The target was a bacterial nucleotidyltransferase domain-containing protein.

Target sequence: MHGLTKRDMEYILEAVKKHPEIKEVILYGSRAMGNHKKGSDVDLALVGEEVTQKVLRKVYDDLNEELPLPYFFDVLIYHEITNQELKKHIDNLGKSIYKA

Starting minibinder sequence: STKEYKLKVSEKDAFKKIDKIIRFVMKIKGIPLSKKPKNPSLEVISKGPGKYLKFVISFEVDGKIYEVPFIIDKKGTAIFWED

All structures and binding effects described here were predicted by a model, and experiments might show something different.

The first mutant, K35D/I65E/I71V, ranked worse than the starting design, which remained the current lead. Binder positions 35 and 65 made no persistent target contact before or after mutation, and the shorter Val71 lay against target Pro68 and Pro70, as Ile71 had. Elsewhere, binder Thr2 lost its packing against target Thr5. The decline could not be assigned to any one mutation.

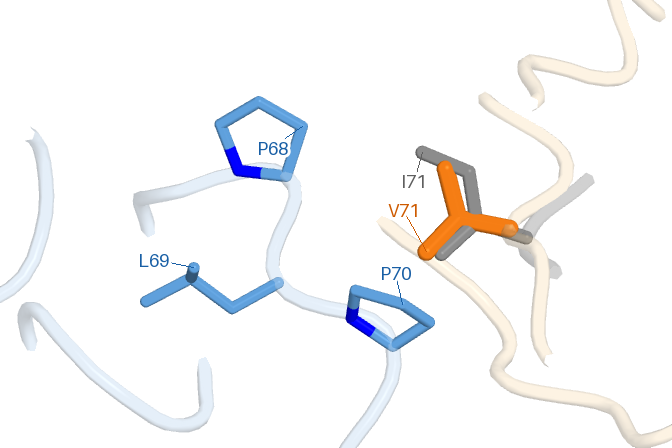
I71V beside target Pro68, Leu69 and Pro70, with the old side chain in gray, the new one in orange and target residues in blue. Only one of the repeated predictions is pictured each time, with dashes for its possible hydrogen bonds; only those that persist from model to model count as bonds in the text.

W81Y was inferior to the current lead by the score. On the binder's fifth strand, Trp81 had rested against target Arg7, Pro68 and Pro70. Tyrosine kept the packing against Arg7 and added a hydrogen bond to it, but reached neither proline. Losing all contact between this position and the target's proline-containing loop probably cost more than the new bond returned.

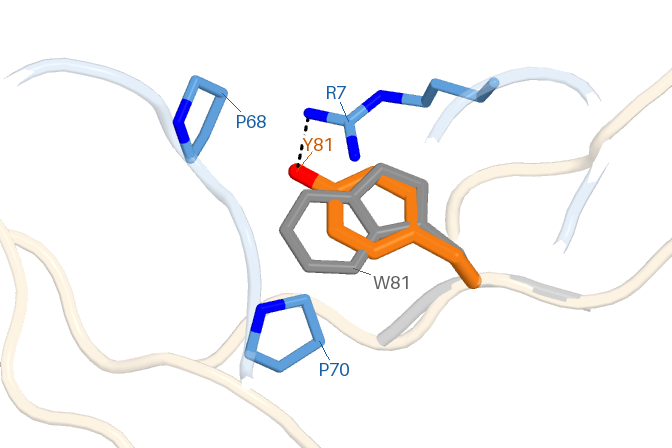
W81Y with target Arg7, Pro68 and Pro70.

W81R strengthened the modelled interaction and became the current lead. Arginine gave up tryptophan's packing on the target prolines but stayed attached to their loop by a hydrogen bond to the Pro68 backbone. It also lay against target Arg7 and Tyr11 and formed a salt bridge with Asp8. A long, positively charged side chain apparently suited this site because it could engage both the loop and the acidic residue on the neighbouring helix.

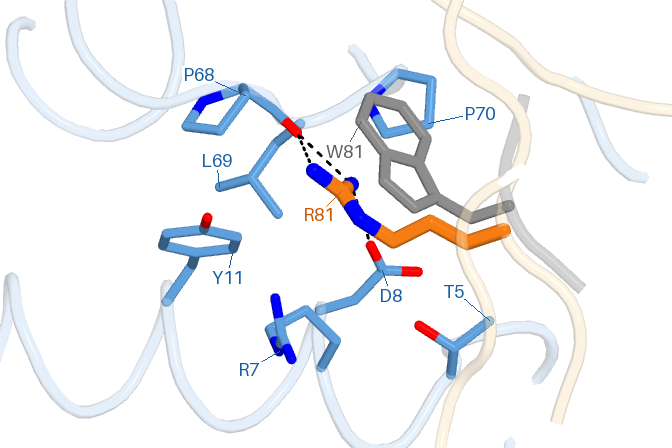
W81R among target Arg7, Asp8, Tyr11, Pro68 and Pro70.

E4G/Y52Q/F70E ranked far worse than the current lead, and the mutant could not be placed reliably on the target. In the lead, binder Glu4 had formed a salt bridge with target Arg7, Tyr52 had covered target Leu67 and Pro68, and Phe70 had grazed target Pro70. Losing the charge pair or either aromatic ring could have been responsible.

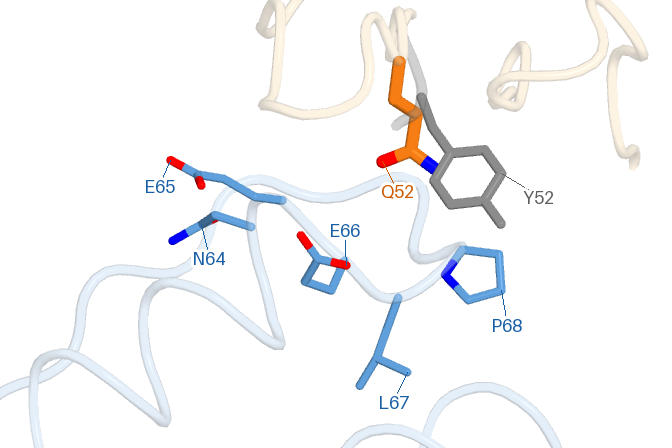
Y52Q superimposed on the earlier design's pose, near target Glu66, Leu67 and Pro68.

With P49K/I71V/R81W, the modelled interaction became much weaker, and no dependable binding arrangement emerged. The reversion removed the arginine that paired with target Asp8, but Trp81 had been compatible with a defined complex in the starting design. Replacing binder Pro49, at the edge of target Glu65, or trimming Ile71 against the target prolines therefore probably contributed as well.

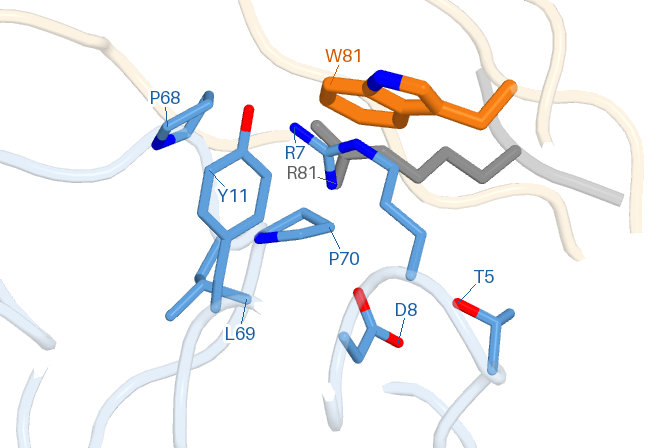
R81W with target Arg7, Asp8, Tyr11, Pro68 and Pro70.

The K20E/P69L/I71V mutant was far inferior by the score, and its position on the target was uncertain. Binder Lys20, in the helix, had made no lasting target contact. On the fourth strand, Pro69 had fitted against target Pro70 and Tyr71, and Ile71 against target Pro68 and Pro70. Reshaping both may have spoiled this fit, although the charge reversal at position 20 could not be excluded.

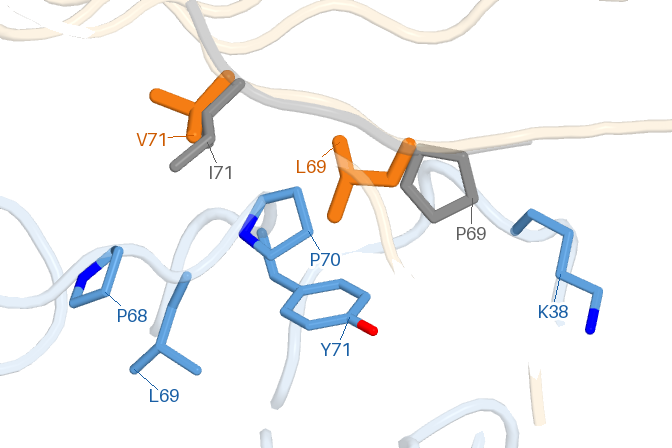
P69L and I71V overlaid on the earlier pose, with target Lys38, Pro68, Pro70 and Tyr71.

P69N ranked about the same as the current lead and was not carried forward. Asparagine preserved the packing against target Pro70 and Tyr71, reached Lys38, and hydrogen-bonded to the backbones of Lys38 and Pro70. Binder Lys47 also gained a salt bridge with target Asp41. The added contacts brought no clear benefit, perhaps because polar groups must shed water to make them.

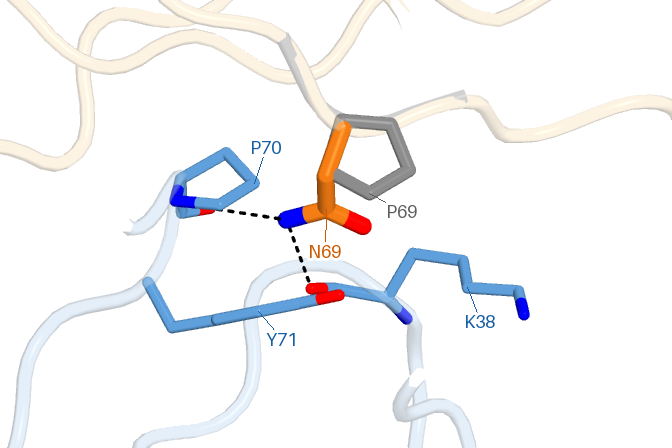
P69N beside target Lys38, Pro70 and Tyr71.

F70L greatly weakened the modelled interaction and left the complex poorly defined. Binder Phe70 had only brushed target Pro70, so direct contacts did not explain the effect. Because side chains alternate sides along a strand, and positions 69 and 71 faced the target, the ring may have pointed inward and supported the binder's fold.

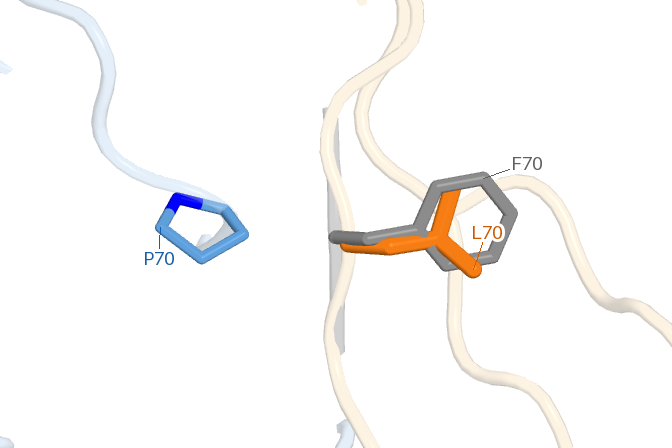
F70L placed on the earlier pose, near target Pro70.

The combination T2G/P49Y/K54V ranked far worse, with no trustworthy placement of the binder. Lys54, on its third strand, had hydrogen-bonded to the backbones of target Leu63, Asn64, Leu69 and Tyr71, which a short, nonpolar valine side chain could not do. Binder Thr2 had also engaged target Thr5 and Arg7, and Pro49 had lightly touched target Glu65, so K54V was a plausible cause but was not isolated.

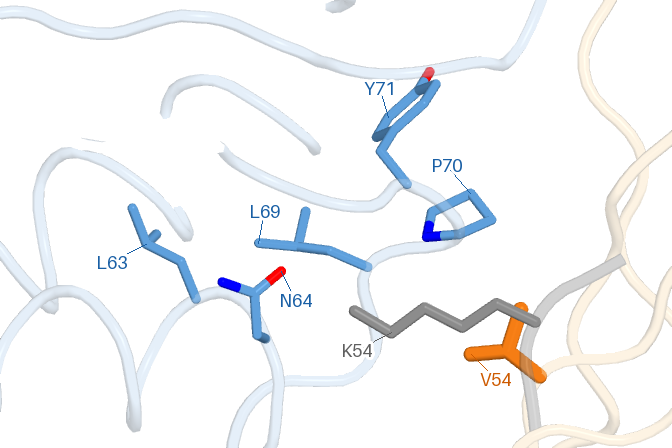
K54V with target Leu63, Asn64, Leu69, Pro70 and Tyr71.

T2Y/Y52W/F70L was greatly inferior by the score and gave no reliable complex. It introduced bulkier side chains where binder Thr2 had met target Thr5 and Arg7, and where Tyr52 had met target Leu67 and Pro68. Since F70L alone had already caused a large decline, the mutant revealed little about tolerance at either loop position.

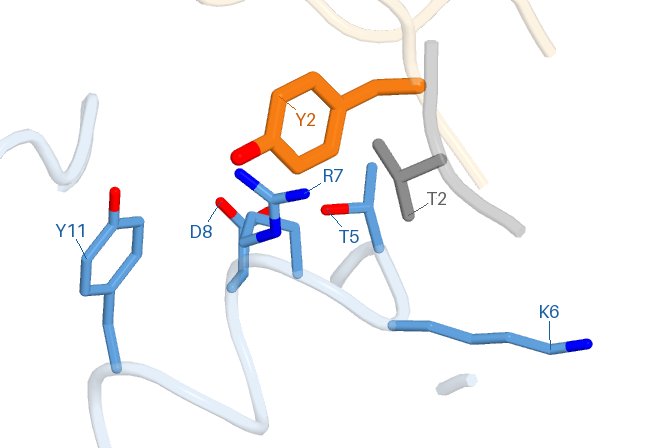
T2Y superimposed on the earlier pose, beside target Thr5, Lys6 and Arg7.

K54Q made the modelled interaction much weaker, and the binder's orientation became uncertain. This mutation isolated the lysine that bonded to the target backbone at Leu63, Asn64, Leu69 and Tyr71. Glutamine can donate hydrogen bonds, but it is shorter and uncharged. The site, where a target helix gave way to a loop, probably required lysine's reach and a positive charge among the backbone carbonyls.

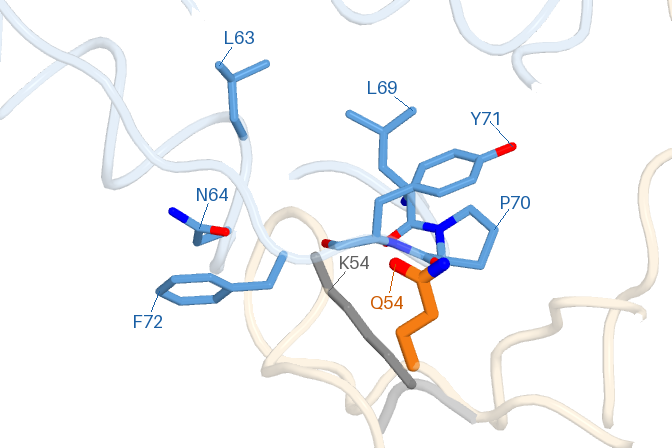
K54Q overlaid on the earlier pose, with target Leu63, Asn64, Leu69 and Tyr71.

K47R/P69N/I71V ranked better and became the current lead, retaining W81R. Binder Arg47 kept lysine's packing against target Phe72 and added a salt bridge with Asp41. Binder Asn69 added a hydrogen bond to the target Pro70 backbone while still lying against Pro70 and Tyr71, and Val71 maintained contact with both target prolines. The new polar contacts may have helped, but P69N alone had produced similar ones without improvement, so the gain could be credited only to the combination.

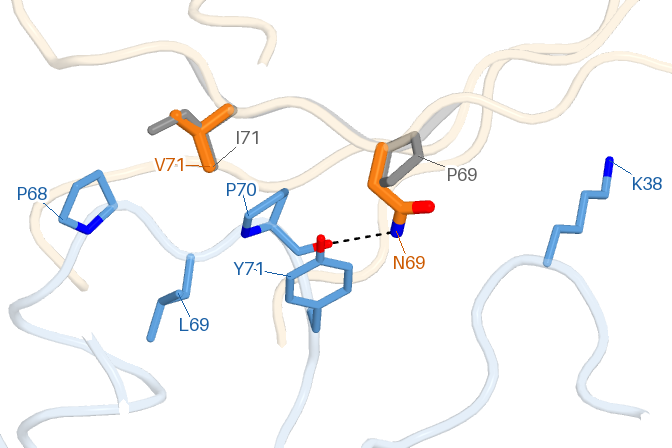
P69N and I71V with target Lys38, Pro68, Pro70 and Tyr71.

E67Y was far inferior to this new lead by the score, and its binding mode was unresolved. Binder Glu67 had lain against target Lys38 and hydrogen-bonded to its backbone. In this sequence context, the large, neutral ring apparently could not substitute for an acidic side chain beside the lysine.

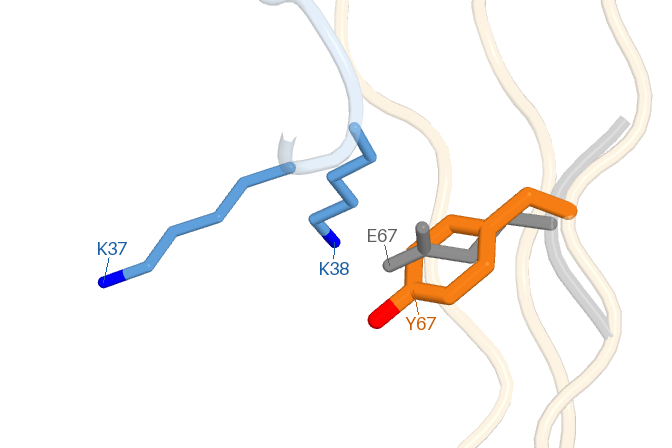
E67Y placed on the earlier pose, beside target Lys37 and Lys38.

The P32K mutant ranked far worse. Neither residue at this binder loop position made sustained contact with the target, yet binder Thr2 lost its hydrogen bond to the target Arg7 backbone, and Arg81 no longer rested on target Tyr11. Removing a rigid proline may have altered the binder's shape, but local contacts offered no explanation.

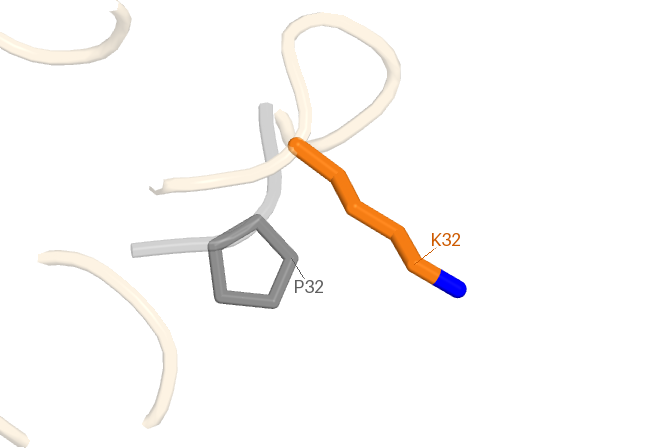
P32K, with no target residue close enough to be drawn.

V25I/L53Q/I65E left the modelled interaction essentially unchanged, and the current lead was kept. None of these binder positions consistently touched the target before or after mutation, in keeping with the neutral outcome. Binder Tyr52 picked up packing against target Glu66 without evident benefit.

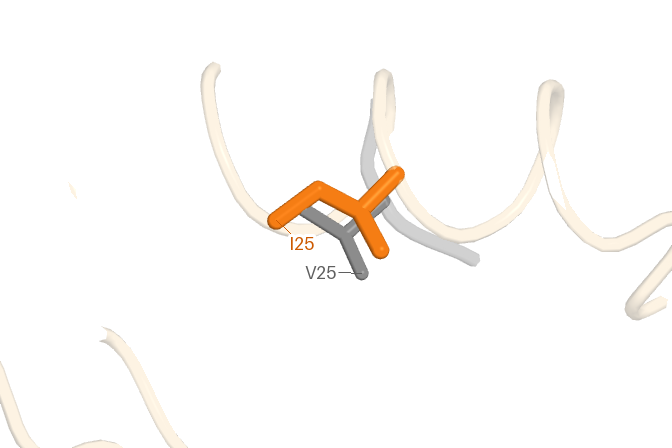
V25I, with no target residue within drawing range.

For I45T/R47E/P49V, the modelled interaction was much weaker, and the binder had no well-defined placement. In the lead, binder Ile45 had leaned on target Tyr71, Arg47 had engaged target Asp41 and Phe72, and Pro49 had skimmed target Glu65. Glutamate at position 47 would be expected to repel Asp41, although its effect could not be separated from the other changes to this loop.

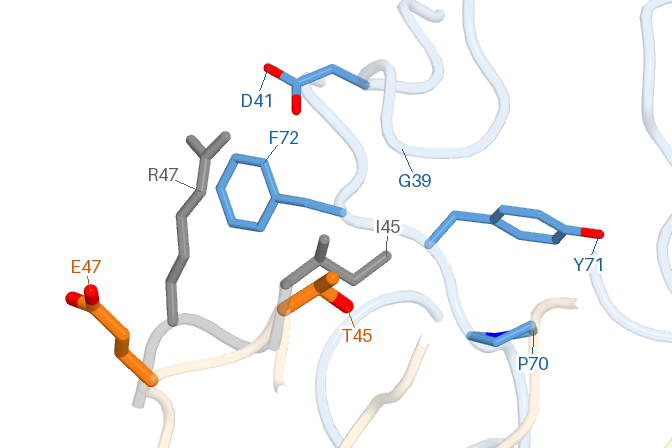
I45T and R47E near target Asp41, Tyr71 and Phe72.

I18E/I65E/E67Y was superior by the score and became the current lead. Binder Tyr67 still lay against target Lys38 but exchanged glutamate's bond to that residue's backbone for a hydrogen bond to target His36. Binder Glu65 now just reached Lys38, and Ser58 gained packing against it, while Glu18, like Ile18, made no stable target contact. Binder Lys54 lost its packing against target Tyr71.

Because E67Y alone had ranked far worse on the same background, its effect evidently depended on one or both accompanying mutations. One possibility was that Glu65 replaced the negative charge lost near target Lys38, although a contribution from Glu18 was not excluded.

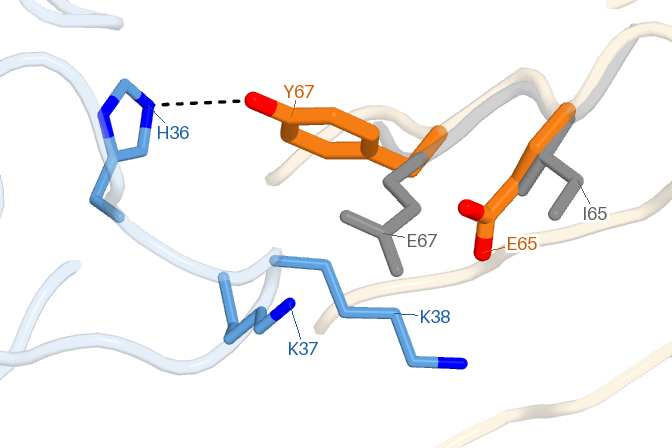
E67Y and I65E beside target His36, Lys37 and Lys38.

N69W ranked far worse than the current lead and yielded no credible arrangement of the two proteins. Binder Asn69 had sat against target Pro70 and Tyr71 and bonded to the Pro70 backbone. Proline had been accommodated here without that bond, so tryptophan's bulk was the likelier problem.

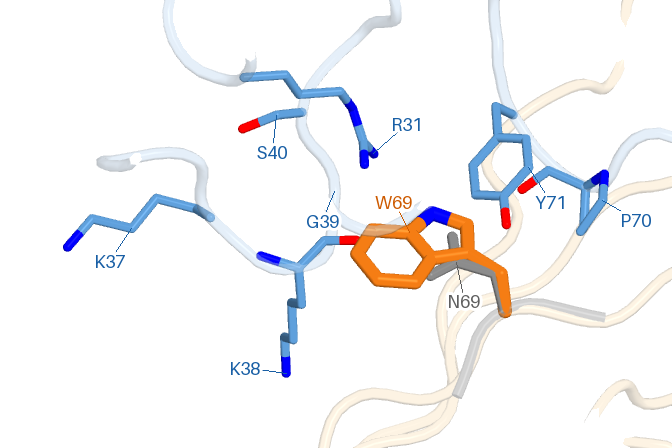
N69W superimposed on the earlier pose, among target Lys38, Gly39, Pro70 and Tyr71.

R47K/N69P/D83N weakened the modelled interaction substantially and was not retained. Binder Lys47 kept neither of arginine's contacts with target Asp41 and Phe72, and Pro69 preserved packing but lacked the hydrogen bond to target Pro70. Binder Asn83 still touched target Thr5 but lost its hold on Lys6. Binder Thr2 also lost its packing against target Thr5 and its bonds to the Lys6 and Arg7 backbones. With losses so widely spread, no single mutation could be blamed.

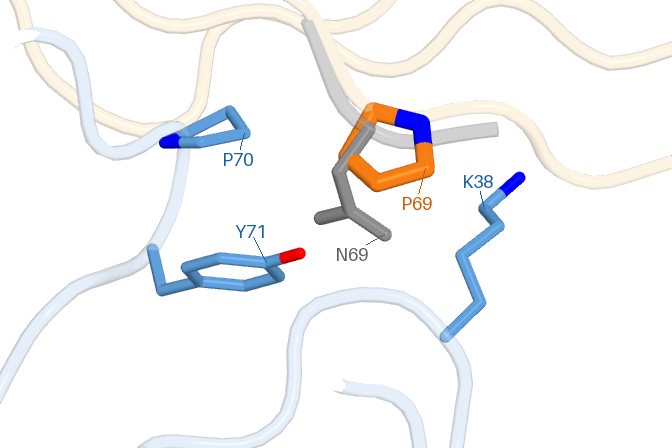
N69P with target Lys38, Pro70 and Tyr71.

The best design overall carried I18E, K47R, I65E, E67Y, P69N, I71V and W81R. It ranked far better than the starting design, and its interface was predicted with confidence.

Final sequence: STKEYKLKVSEKDAFKKEDKIIRFVMKIKGIPLSKKPKNPSLEVISRGPGKYLKFVISFEVDGKEYYVNFVIDKKGTAIFRED

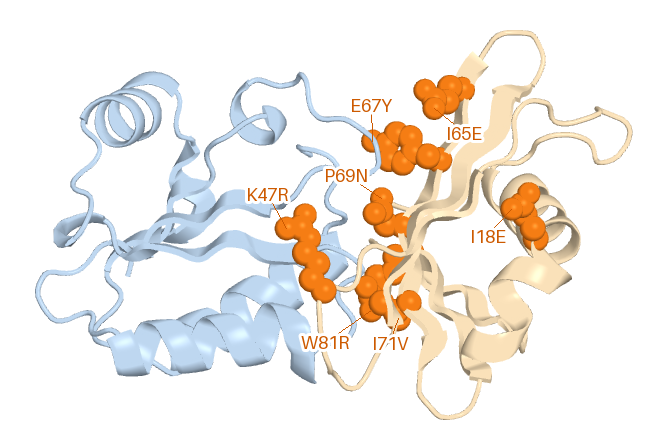
The whole final complex, with the target in pale blue, the binder in pale orange and side chains that differ from the start as orange spheres.

Taken together, the predictions favored a binder that held the target's Leu67 to Tyr71 loop through both packing and backbone hydrogen bonds. This called for lysine at binder position 54 and a compact residue, asparagine or proline, at 69. Binder Tyr52 and an aliphatic residue at 71 covered the loop's nonpolar surface, although neither position was varied alone.

Around that loop, the predictions favored arginine at binder position 81, pairing with target Asp8, and, as part of a combination, arginine at 47, pairing with target Asp41. Binder Tyr67 was favored beside target His36 and Lys38 only when accompanied by Glu18 and Glu65. The best design also kept binder Thr2 and Asp83 against the target's Thr5 to Arg7 segment, and Lys51 against target Glu65 and Glu66.

The predictions disfavored glutamine at binder position 54, tryptophan at 69 and aromatic residues in place of Arg81, and probably also an acidic residue at 47. They likewise favored keeping binder Pro32 and Phe70, where single mutations greatly weakened the modelled interaction despite little or no direct contact with the target.